# Designing a minibinder for a Bacillales HAD family hydrolase

The target is a HAD family hydrolase from Bacillales.

Target sequence: MIKAIVFDFDGLIVDTESIWYDCYRETLSALNLEFPIEVFSRCIGTHDTEMRNYLKEVVGGEAQALQIVEAAARLHDDKILNVQERQGVRDYLEEAKQAGLMIGLASSSSRKWIDRFLDELGLRSYFQTIKTSEDVTNIKPDPELYLRAIESLGVEPSKAVAFEDSVNGAKAAKAAGLRCIIVPNRVTENLLFEAYDLRIRSMGDQPLAELIRQLNEAEGSPAG

Starting minibinder sequence: EEYIFLRLWGGMDYLSVSYGDYEKLSPELQAKIDRFRELSDDPNSDPKEENALYKQISKELGQ

This is the structural model for those sequences.
Amino acid sequence: MIKAIVFDFDGLIVDTESIWYDCYRETLSALNLEFPIEVFSRCIGTHDTEMRNYLKEVVGGEAQALQIVEAAARLHDDKILNVQERQGVRDYLEEAKQAGLMIGLASSSSRKWIDRFLDELGLRSYFQTIKTSEDVTNIKPDPELYLRAIESLGVEPSKAVAFEDSVNGAKAAKAAGLRCIIVPNRVTENLLFEAYDLRIRSMGDQPLAELIRQLNEAEGSPAG
Amino acid sequence: EEYIFLRLWGGMDYLSVSYGDYEKLSPELQAKIDRFRELSDDPNSDPKEENALYKQISKELGQ
Repeated sequence: MIKAIVFDFDGLIVDTESIWYDCYRETLSALNLEFPIEVFSRCIGTHDTEMRNYLKEVVGGEAQALQIVEAAARLHDDKILNVQERQGVRDYLEEAKQAGLMIGLASSSSRKWIDRFLDELGLRSYFQTIKTSEDVTNIKPDPELYLRAIESLGVEPSKAVAFEDSVNGAKAAKAAGLRCIIVPNRVTENLLFEAYDLRIRSMGDQPLAELIRQLNEAEGSPAG
Repeated sequence: EEYIFLRLWGGMDYLSVSYGDYEKLSPELQAKIDRFRELSDDPNSDPKEENALYKQISKELGQ
């Protein structure tokens, strides 16, 4: 019986990843240059060397590429001011609370980053534990973040469900022994996910209880 | 003015320092920033060292 849910944050609660993509795309578009989504998507959860090399080539060198990074960051500061959670997140948090499920958060980002958005969106009170990069030695895809979260909640890994948007996050959750539902976003949907229990299009498409029911029926099925 | 941006692998937040301010930092902090940039550009680097440096730099910059 599932007793806990553990949410990722970036790309899952708030689609911060697509916001960064839009910042680069818009910055380059002002120069009549393209920014292919694949260049950005391949950097999610890994080093951004490919993206930086792309920028150097299209804008003419290191100095010009750094100007693009700076301009995108300034645009990001503006776009991140009034973000909303992804569709269905608040409903899932409220449903989990009403069902008496333990609720945690596990993120490779800093605590300051997480707290900013949870406070801005009024979501902090849902979470009984929040684990961030400061709480671990190893970030995702290492399982440590998820292991620390479920330890704090006092639940066994097999009785917890993770919600993830990224390949590395899904790997981390499964390596920790959790069930994992992936909810890819615009920039992660075309990546190859090899480790998960369910894939859904949106958290707004069905109630949380339906997903829990499907996980129980799918037990022992290979990830698809 | 040009900036140095540091972003932790797997995270979405970042640290920044202008090149002018970077030159005024202690040699020790400069070395941590330089080492972080080397690790960030190396696809075979150990995420553990990168994460530890990020935490230290963040604290020392007050960001």

All structures and outcomes described here are model predictions rather than experimental measurements.

## The binder's first loop and third helix

Q: Binder Asp13, in a loop, hydrogen-bonds to target Ser110 and rests against Trp113. What does p.Asp13Gln do?

A: The modelled interface deteriorates, and the starting design remains the parent, the best design so far. The variant cannot be placed reliably. Glutamine is longer and neutral, so this site may prefer a charged hydrogen-bond acceptor.

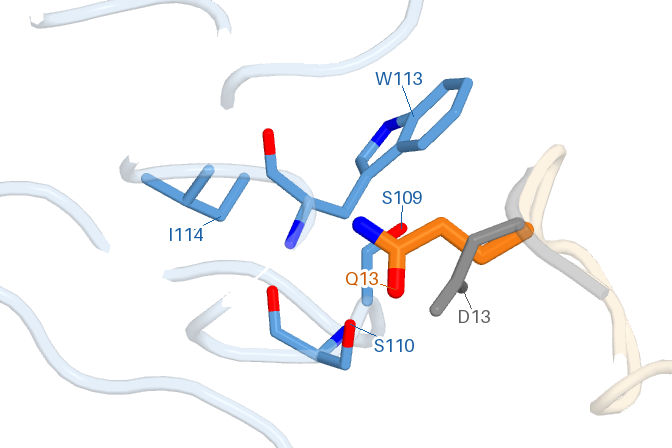
Binder p.Asp13Gln is overlaid on the parent's pose near target Ser109, Ser110 and Trp113, with the old side chain gray, the new one orange and target residues blue. In every panel, a dashed line is a polar contact in that particular model; the text follows the consensus of the predictions, so the two can differ.

Q: In the binder's third helix, Asn51 hydrogen-bonds to the backbone of target Val136 and Thr137. What follows from p.Asn51Leu?

A: The modelled interface improves, and this variant becomes the parent. Leucine gives up those bonds and nestles against target Thr137 and Ile139. Covering their nonpolar surfaces is probably worth more than bonds that water could also supply.

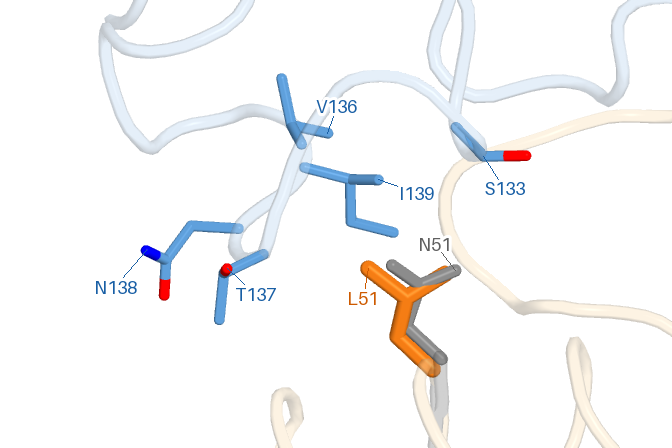
Binder p.Asn51Leu is shown with target Val136, Thr137 and Ile139.

Q: Next door, binder Glu50 only grazes target His47. How does p.Glu50Lys fare?

A: The modelled interface holds steady, so the parent is kept. Lys50 forms a salt bridge with target Asp48. Binder Arg7, Leu39 and Ser40 also gain contacts, while binder Met12 loses target Thr16. The gains bring no clear benefit, perhaps because surface charge pairs must compete with water.

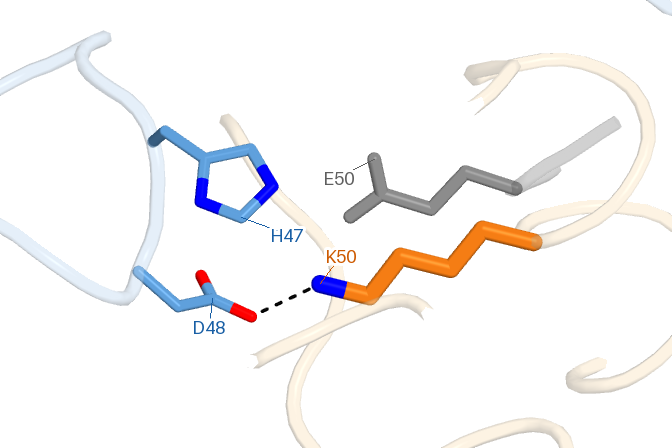
Binder p.Glu50Lys is shown with target His47 and Asp48.

## The binder's first strand and loop

Q: Binder Tyr3 brushes target Glu70, and binder Gly11 skims target Ser108 and Ser109. Binder Asp13 lies against target Ser109 and Trp113 and bonds to Ser110's backbone and side chain. What happens with p.Tyr3Ser/p.Gly11His/p.Asp13Ile?

A: The modelled interface deteriorates sharply, and the parent stands. No dependable pose emerges. Isoleucine's side chain cannot hydrogen-bond, and histidine may crowd a turn suited to glycine, but the effects cannot be separated.

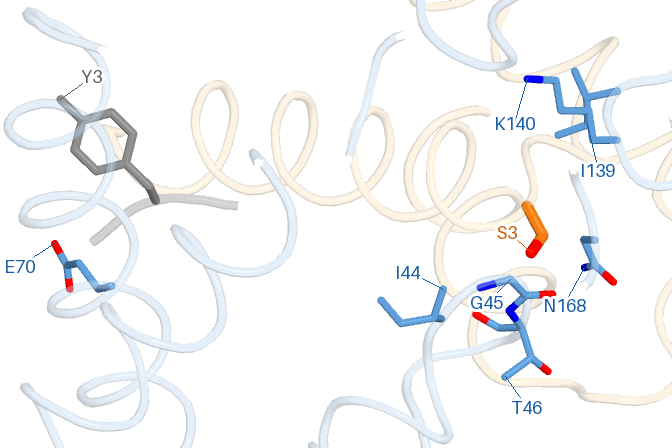
The p.Tyr3Ser substitution is overlaid on the parent's pose, with target residues including Thr46, Glu70 and Ile139.

Q: Binder Glu2 rests on target Glu70, which binder Tyr3 just reaches, while binder Leu51 covers target Thr137 and Ile139. What is the effect of p.Glu2Phe/p.Tyr3Leu/p.Leu51His?

A: The modelled interface deteriorates, so none is kept. Phe2 hardly meets target Glu70, though Leu3 touches it and bonds to it through its own backbone. His51 contacts target Val136 and Ile139 and bonds to Thr137's backbone. Binder Lys55 loses target Ser133 and Glu134, and binder Asp41 approaches the like-charged target Glu62. Those shifts, or renewed polarity at position 51, could be responsible.

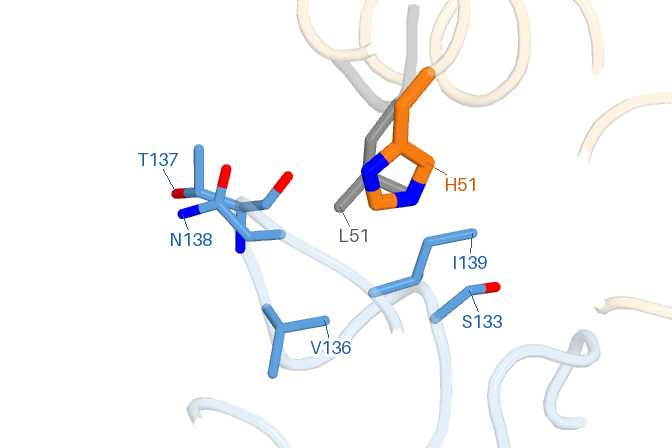
Binder p.Leu51His is shown with target Val136, Thr137 and Ile139.

Q: Binder Asp13 bonds to target Ser110 beside Ser109 and the ring of Trp113. How does p.Asp13Tyr turn out?

A: A steep deterioration of the modelled interface leaves the parent in place. The binding position becomes uncertain. As with glutamine, the negative charge is gone, and the bulky ring probably fits poorly as well.

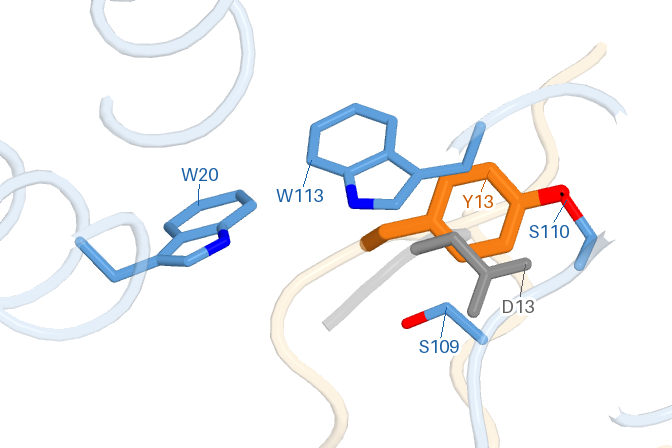
Binder p.Asp13Tyr is shown with target Trp20, Ser109, Ser110 and Trp113.

Q: Binder Met12 lies among target Asp10, Thr16, Glu17 and Trp113, its backbone bonding to Trp20 and Ser109. Binder Ser40's backbone bonds to target His47. What comes of p.Met12Thr/p.Ser40Val?

A: The modelled interface deteriorates, and the pair is dropped. Val40 keeps its backbone bond. Thr12 still meets target Asp10, Thr16 and Trp20 and now bonds to Glu17, but loses Trp113 and Ser109. A short, branched residue may underfill this pocket, although valine could share the blame.

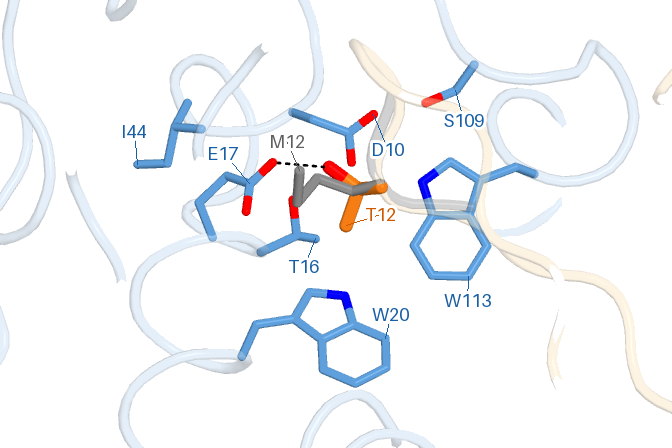
Binder p.Met12Thr is shown with target Asp10, Thr16, Glu17, Trp20 and Trp113.

## The binder's second helix and adjoining loop

Q: Binder Asp42's backbone bonds to target His47, binder Lys48 leans on target Thr137, and binder Asp13 holds target Ser110. What does p.Asp13Lys/p.Asp42Ser/p.Lys48Tyr do?

A: The modelled interface deteriorates greatly, and the parent is unchanged. The variant finds no trustworthy placement. Charge reversal at position 13 is a plausible cause, given the earlier results there, but this trial does not isolate it.

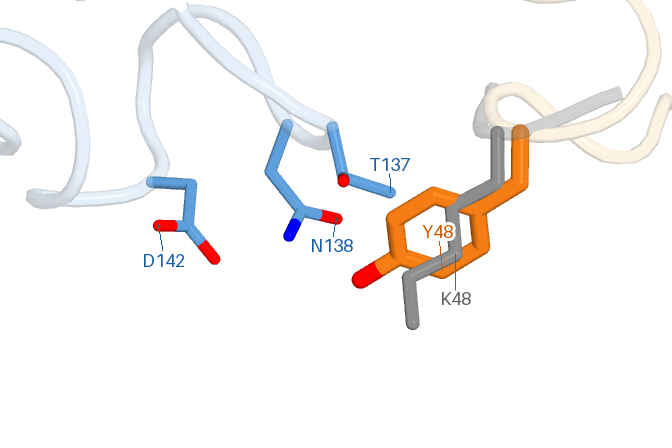
Binder p.Lys48Tyr is overlaid on the parent's pose near target Thr137, Asn138 and Asp142.

Q: Binder Leu39 makes only glancing contact with target His47. What results from p.Leu39Met?

A: There is little change in the modelled interface, and leucine stays. Methionine is equally peripheral, which probably explains the tolerance. Binder Asp41 loses its salt bridge with target Arg52 at no evident cost.

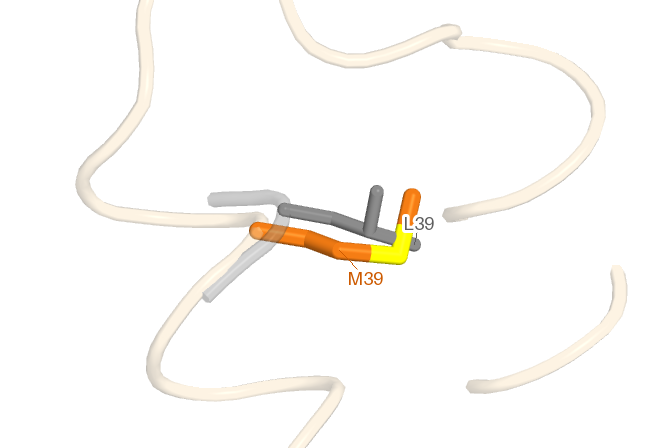
Binder p.Leu39Met is shown, with no target residue near enough to draw.

Q: Binder Asp41 pairs with the positive charge of target Arg52. How does p.Asp41Glu compare?

A: The modelled interface stays level, so the parent is retained. Glu41 preserves the salt bridge, lies along Arg52 and adds a backbone bond to target Thr49. Either acid seems able to reach this flexible partner.

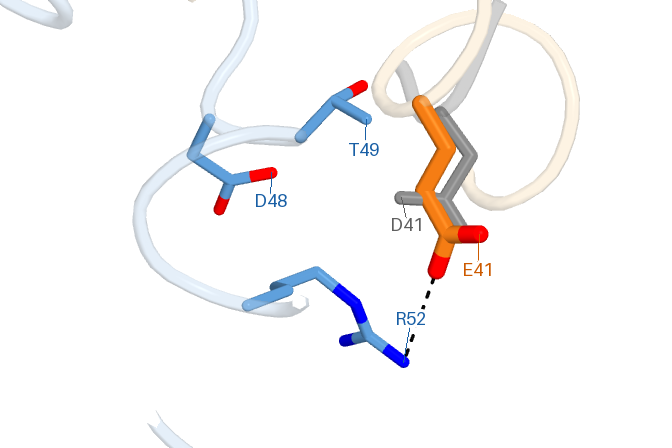
Binder p.Asp41Glu is shown with target Asp48, Thr49 and Arg52.

Q: Binder Asp42 bonds to target His47 through its backbone. What happens with p.Asp42Asn?

A: Again the modelled interface is essentially unchanged, and the substitution is not adopted. Asn42 loses the bond and only brushes His47, suggesting that neither the bond nor this charge contributes much.

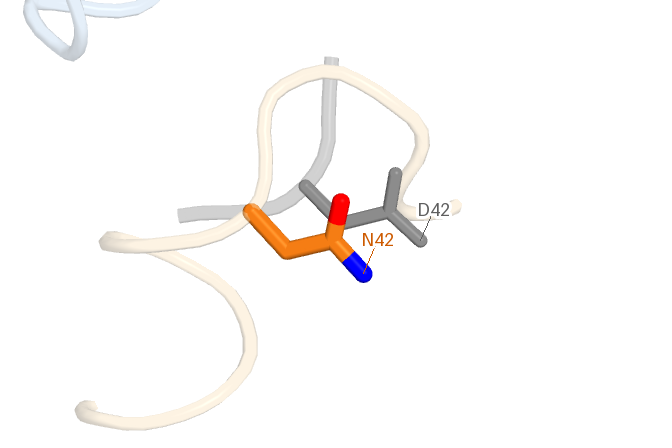
Binder p.Asp42Asn is shown, with no target residue within drawing range.

## The binder's strands and their connecting loop

Q: Binder Asp13 bonds to both the backbone and side chain of target Ser110, alongside Ser109 and Trp113. What does p.Asp13Glu bring?

A: The modelled interface improves, giving a new parent. Glu13 preserves the Ser110 bonds and lies against Ser110 and Trp113. Binder Gly10 gains a backbone-to-backbone bond with target Thr46, although binder Leu51 loses target Thr137 and binder Lys55 loses target Glu134.

The extra reach may let the loop settle better. Glutamine is similar in length yet fared poorly in an earlier parent, which suggests that the charge matters.

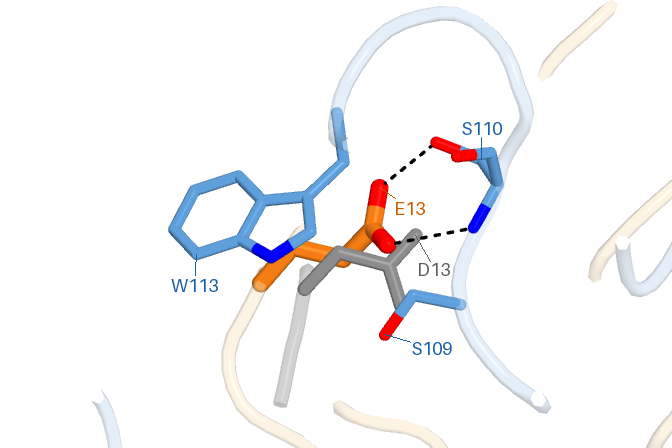
Binder p.Asp13Glu is shown with target Ser109, Ser110 and Trp113.

Q: Binder Glu2 now has no consistent target contact. Binder Tyr14, on the second strand, touches target Trp20 and Ala73 and hydrogen-bonds to Asp77. How does p.Glu2Met/p.Tyr14Met fare?

A: Both are carried forward, as the modelled interface improves. Met2 reaches target Leu66, while Met14 settles against target Trp20 and Val69, giving up Ala73 and Asp77. Binder Leu51 regains target Thr137. Flexible nonpolar chains plausibly suit these hydrophobic neighbours, but neither methionine can be credited alone.

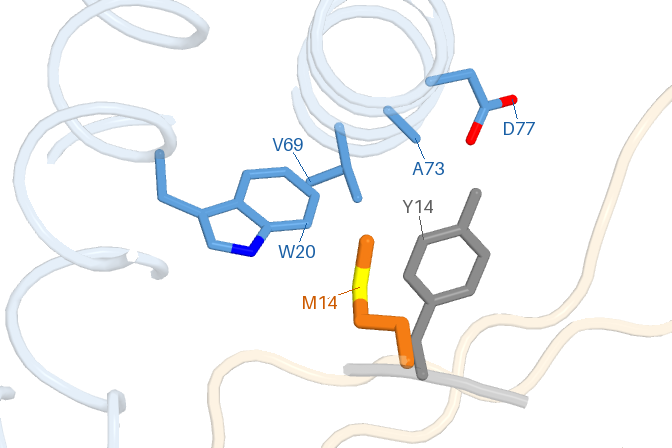
Binder p.Tyr14Met is shown with target Trp20, Val69, Ala73 and Asp77.

Q: Binder Leu8 touches target Ile139. Binder Met12 fills the space among target Asp10, Thr16, Glu17, Trp20 and Trp113, with a backbone bond to Trp20. What follows from p.Leu8Phe/p.Met12Phe?

A: The modelled interface deteriorates, and the parent stays. Phe8 retains target Ile139, while Phe12 gains target Ile44 but loses Thr16 and Trp113. Target Thr137 trades contact with binder Leu51 for binder Lys48. A rigid ring may follow the pocket less well than methionine, though Phe8 could also contribute.

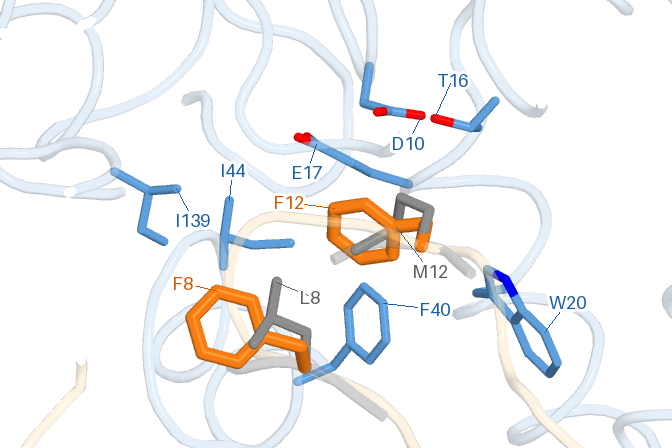
Binder p.Leu8Phe/p.Met12Phe is shown with target Thr16, Glu17, Trp20, Ile44 and Ile139.

Q: Binder Tyr3 skims target Leu66 and Glu70, binder Phe5 rests on target Leu66, Val69 and Glu70, and binder Glu50 has no stable partner. What is the effect of p.Tyr3Phe/p.Phe5Tyr/p.Glu50His?

A: The modelled interface improves, and all three enter the parent. Tyr5 covers target Val69, Glu70 and Ala73, Phe3 grazes target Glu70 and Arg74, and His50 makes no lasting contact.

Binder Arg7 gains bonds to the backbone of target Cys43 and Thr46. Binder Leu8 moves from target Ile139 to Ser109, and binder Met14 loses target Val69. The strand may be better seated, but which substitution does this is unresolved.

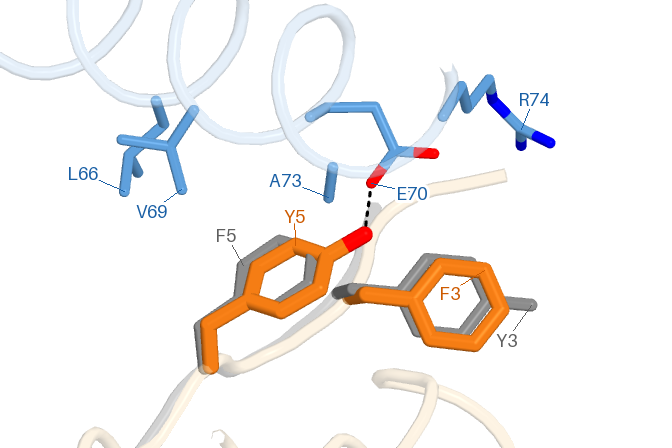
Binder p.Tyr3Phe/p.Phe5Tyr is shown with target Leu66, Val69, Glu70, Ala73 and Arg74.

Q: Binder Arg7 bonds to the backbone of target Cys43 and Thr46 and forms a salt bridge with Asp48. Binder Glu13 holds target Ser110, and binder Lys55 bonds to the backbone of target Ser133 and Val136. What does p.Arg7Asp/p.Glu13Asp/p.Lys55Met do?

A: The modelled interface deteriorates severely, so all are discarded. No reliable pose remains. Asp13 was tolerated in earlier parents, so suspicion falls more on the other two. Both remove hydrogen-bond donors, and Asp7 could repel target Asp48.

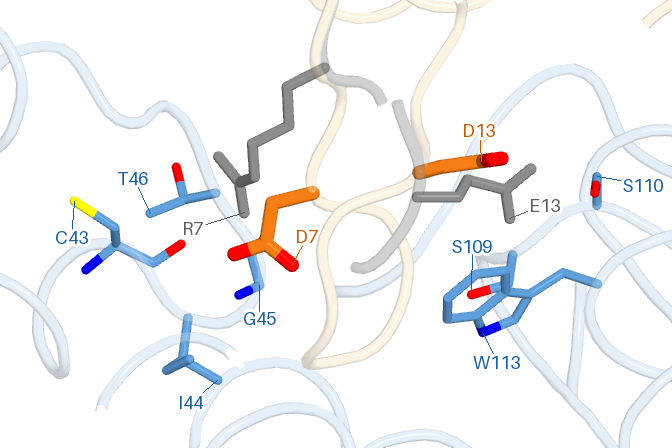
Binder p.Arg7Asp/p.Glu13Asp is overlaid on the parent's pose near target Cys43, Thr46, Ser110 and Trp113.

Q: Binder Met12 contacts target Asp10, Thr16, Glu17 and Trp20. Binder Asp41 pairs with target Arg52, and binder Pro43 lies against target His47 and Thr49. How does p.Met12Arg/p.Asp41Gln/p.Pro43Asn turn out?

A: A large deterioration in the modelled interface keeps the parent in place. Arg12 forms a salt bridge with target Glu17 but no longer rests against Trp20, keeping only the backbone bond. Gln41 loses its salt bridge, while Asn43 bonds to target His47 and Thr49. Binder Arg7, Leu8 and Ser40 lose contacts. Burying arginine's charge may be costly, though losing proline's rigidity could matter too.

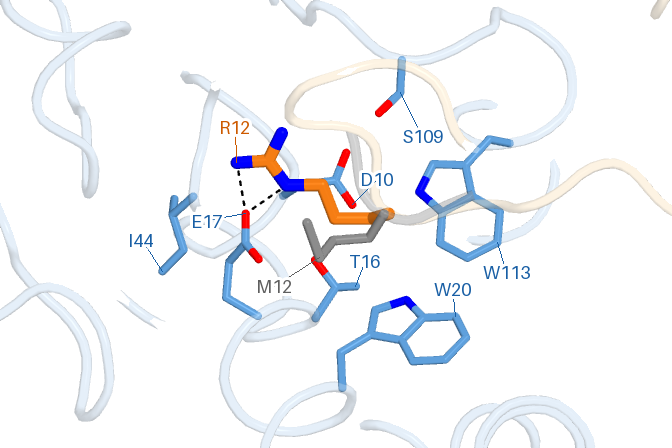
Binder p.Met12Arg is shown with target Asp10, Thr16, Glu17 and Trp20.

Q: Binder Tyr5 covers target Val69, Glu70 and Ala73, while binder Gly62 scarcely reaches target Lys112. What happens with p.Tyr5Lys/p.Gly62Asn?

A: The modelled interface deteriorates, and the parent is retained. Lys5 touches only target Glu70, and Asn62 remains marginal. Binder Arg7, Leu8 and Glu13 also lose contacts. Removing the ring probably unsettles the strand and loop, although that substitution is not tested alone.

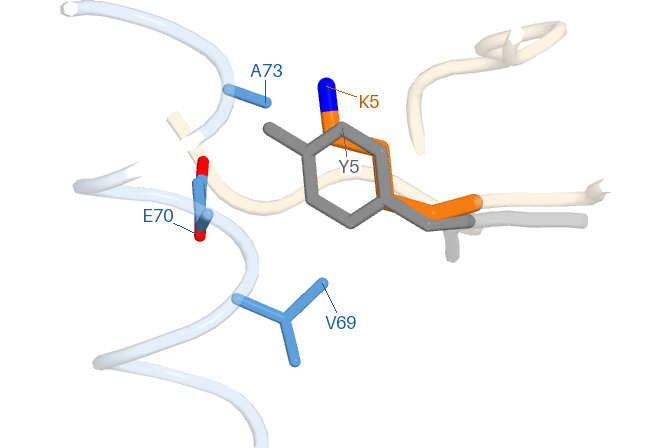
Binder p.Tyr5Lys is shown with target Val69, Glu70 and Ala73.

## What the target wants from a binder

The best design overall carries p.Glu2Met/p.Tyr3Phe/p.Phe5Tyr/p.Asp13Glu/p.Tyr14Met/p.Glu50His/p.Asn51Leu. Its modelled interface is greatly improved over the starting one and is predicted with confidence.

Final minibinder sequence: EMFIYLRLWGGMEMLSVSYGDYEKLSPELQAKIDRFRELSDDPNSDPKEHLALYKQISKELGQ

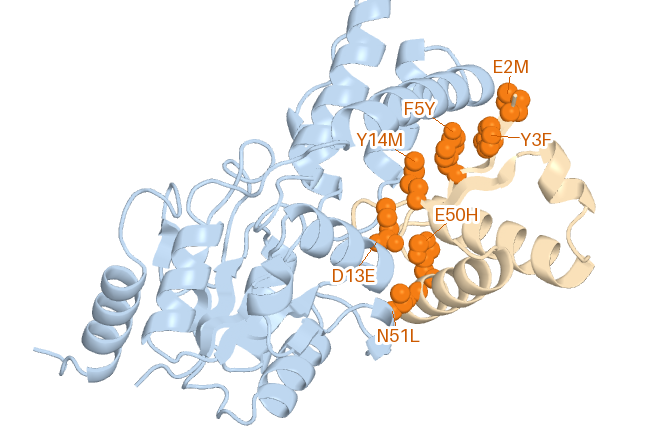
The final complex shows the target in pale blue, the binder in pale orange and side chains that differ from the start as orange spheres.

The clearest predicted preferences, each isolated by a single substitution, are at binder positions 13 and 51. Position 13 favors an acid, preferably glutamate, bonding to target Ser110 beside Trp113. Position 51 favors leucine over asparagine against target Thr137 and Ile139.

With less certainty, the predictions favor an aromatic ring at binder position 5 over target Val69, Glu70 and Ala73, and flexible methionines at 12 and 14 around target Trp20. They also support keeping binder Arg7 and Lys55 as donors to the target's backbone, with Arg7 pairing with target Asp48. Binder Trp9, never varied, rests on target Thr46 and His47 in both the starting and final designs.

Binder positions 39, 41 and 42 tolerate conservative substitutions, and 50 tolerates charge reversal. The predictions argue against removing the negative charge at 13 and, more tentatively, against short, aromatic or charged replacements at 12. A new salt bridge or hydrogen bond does not by itself ensure a better modelled interface.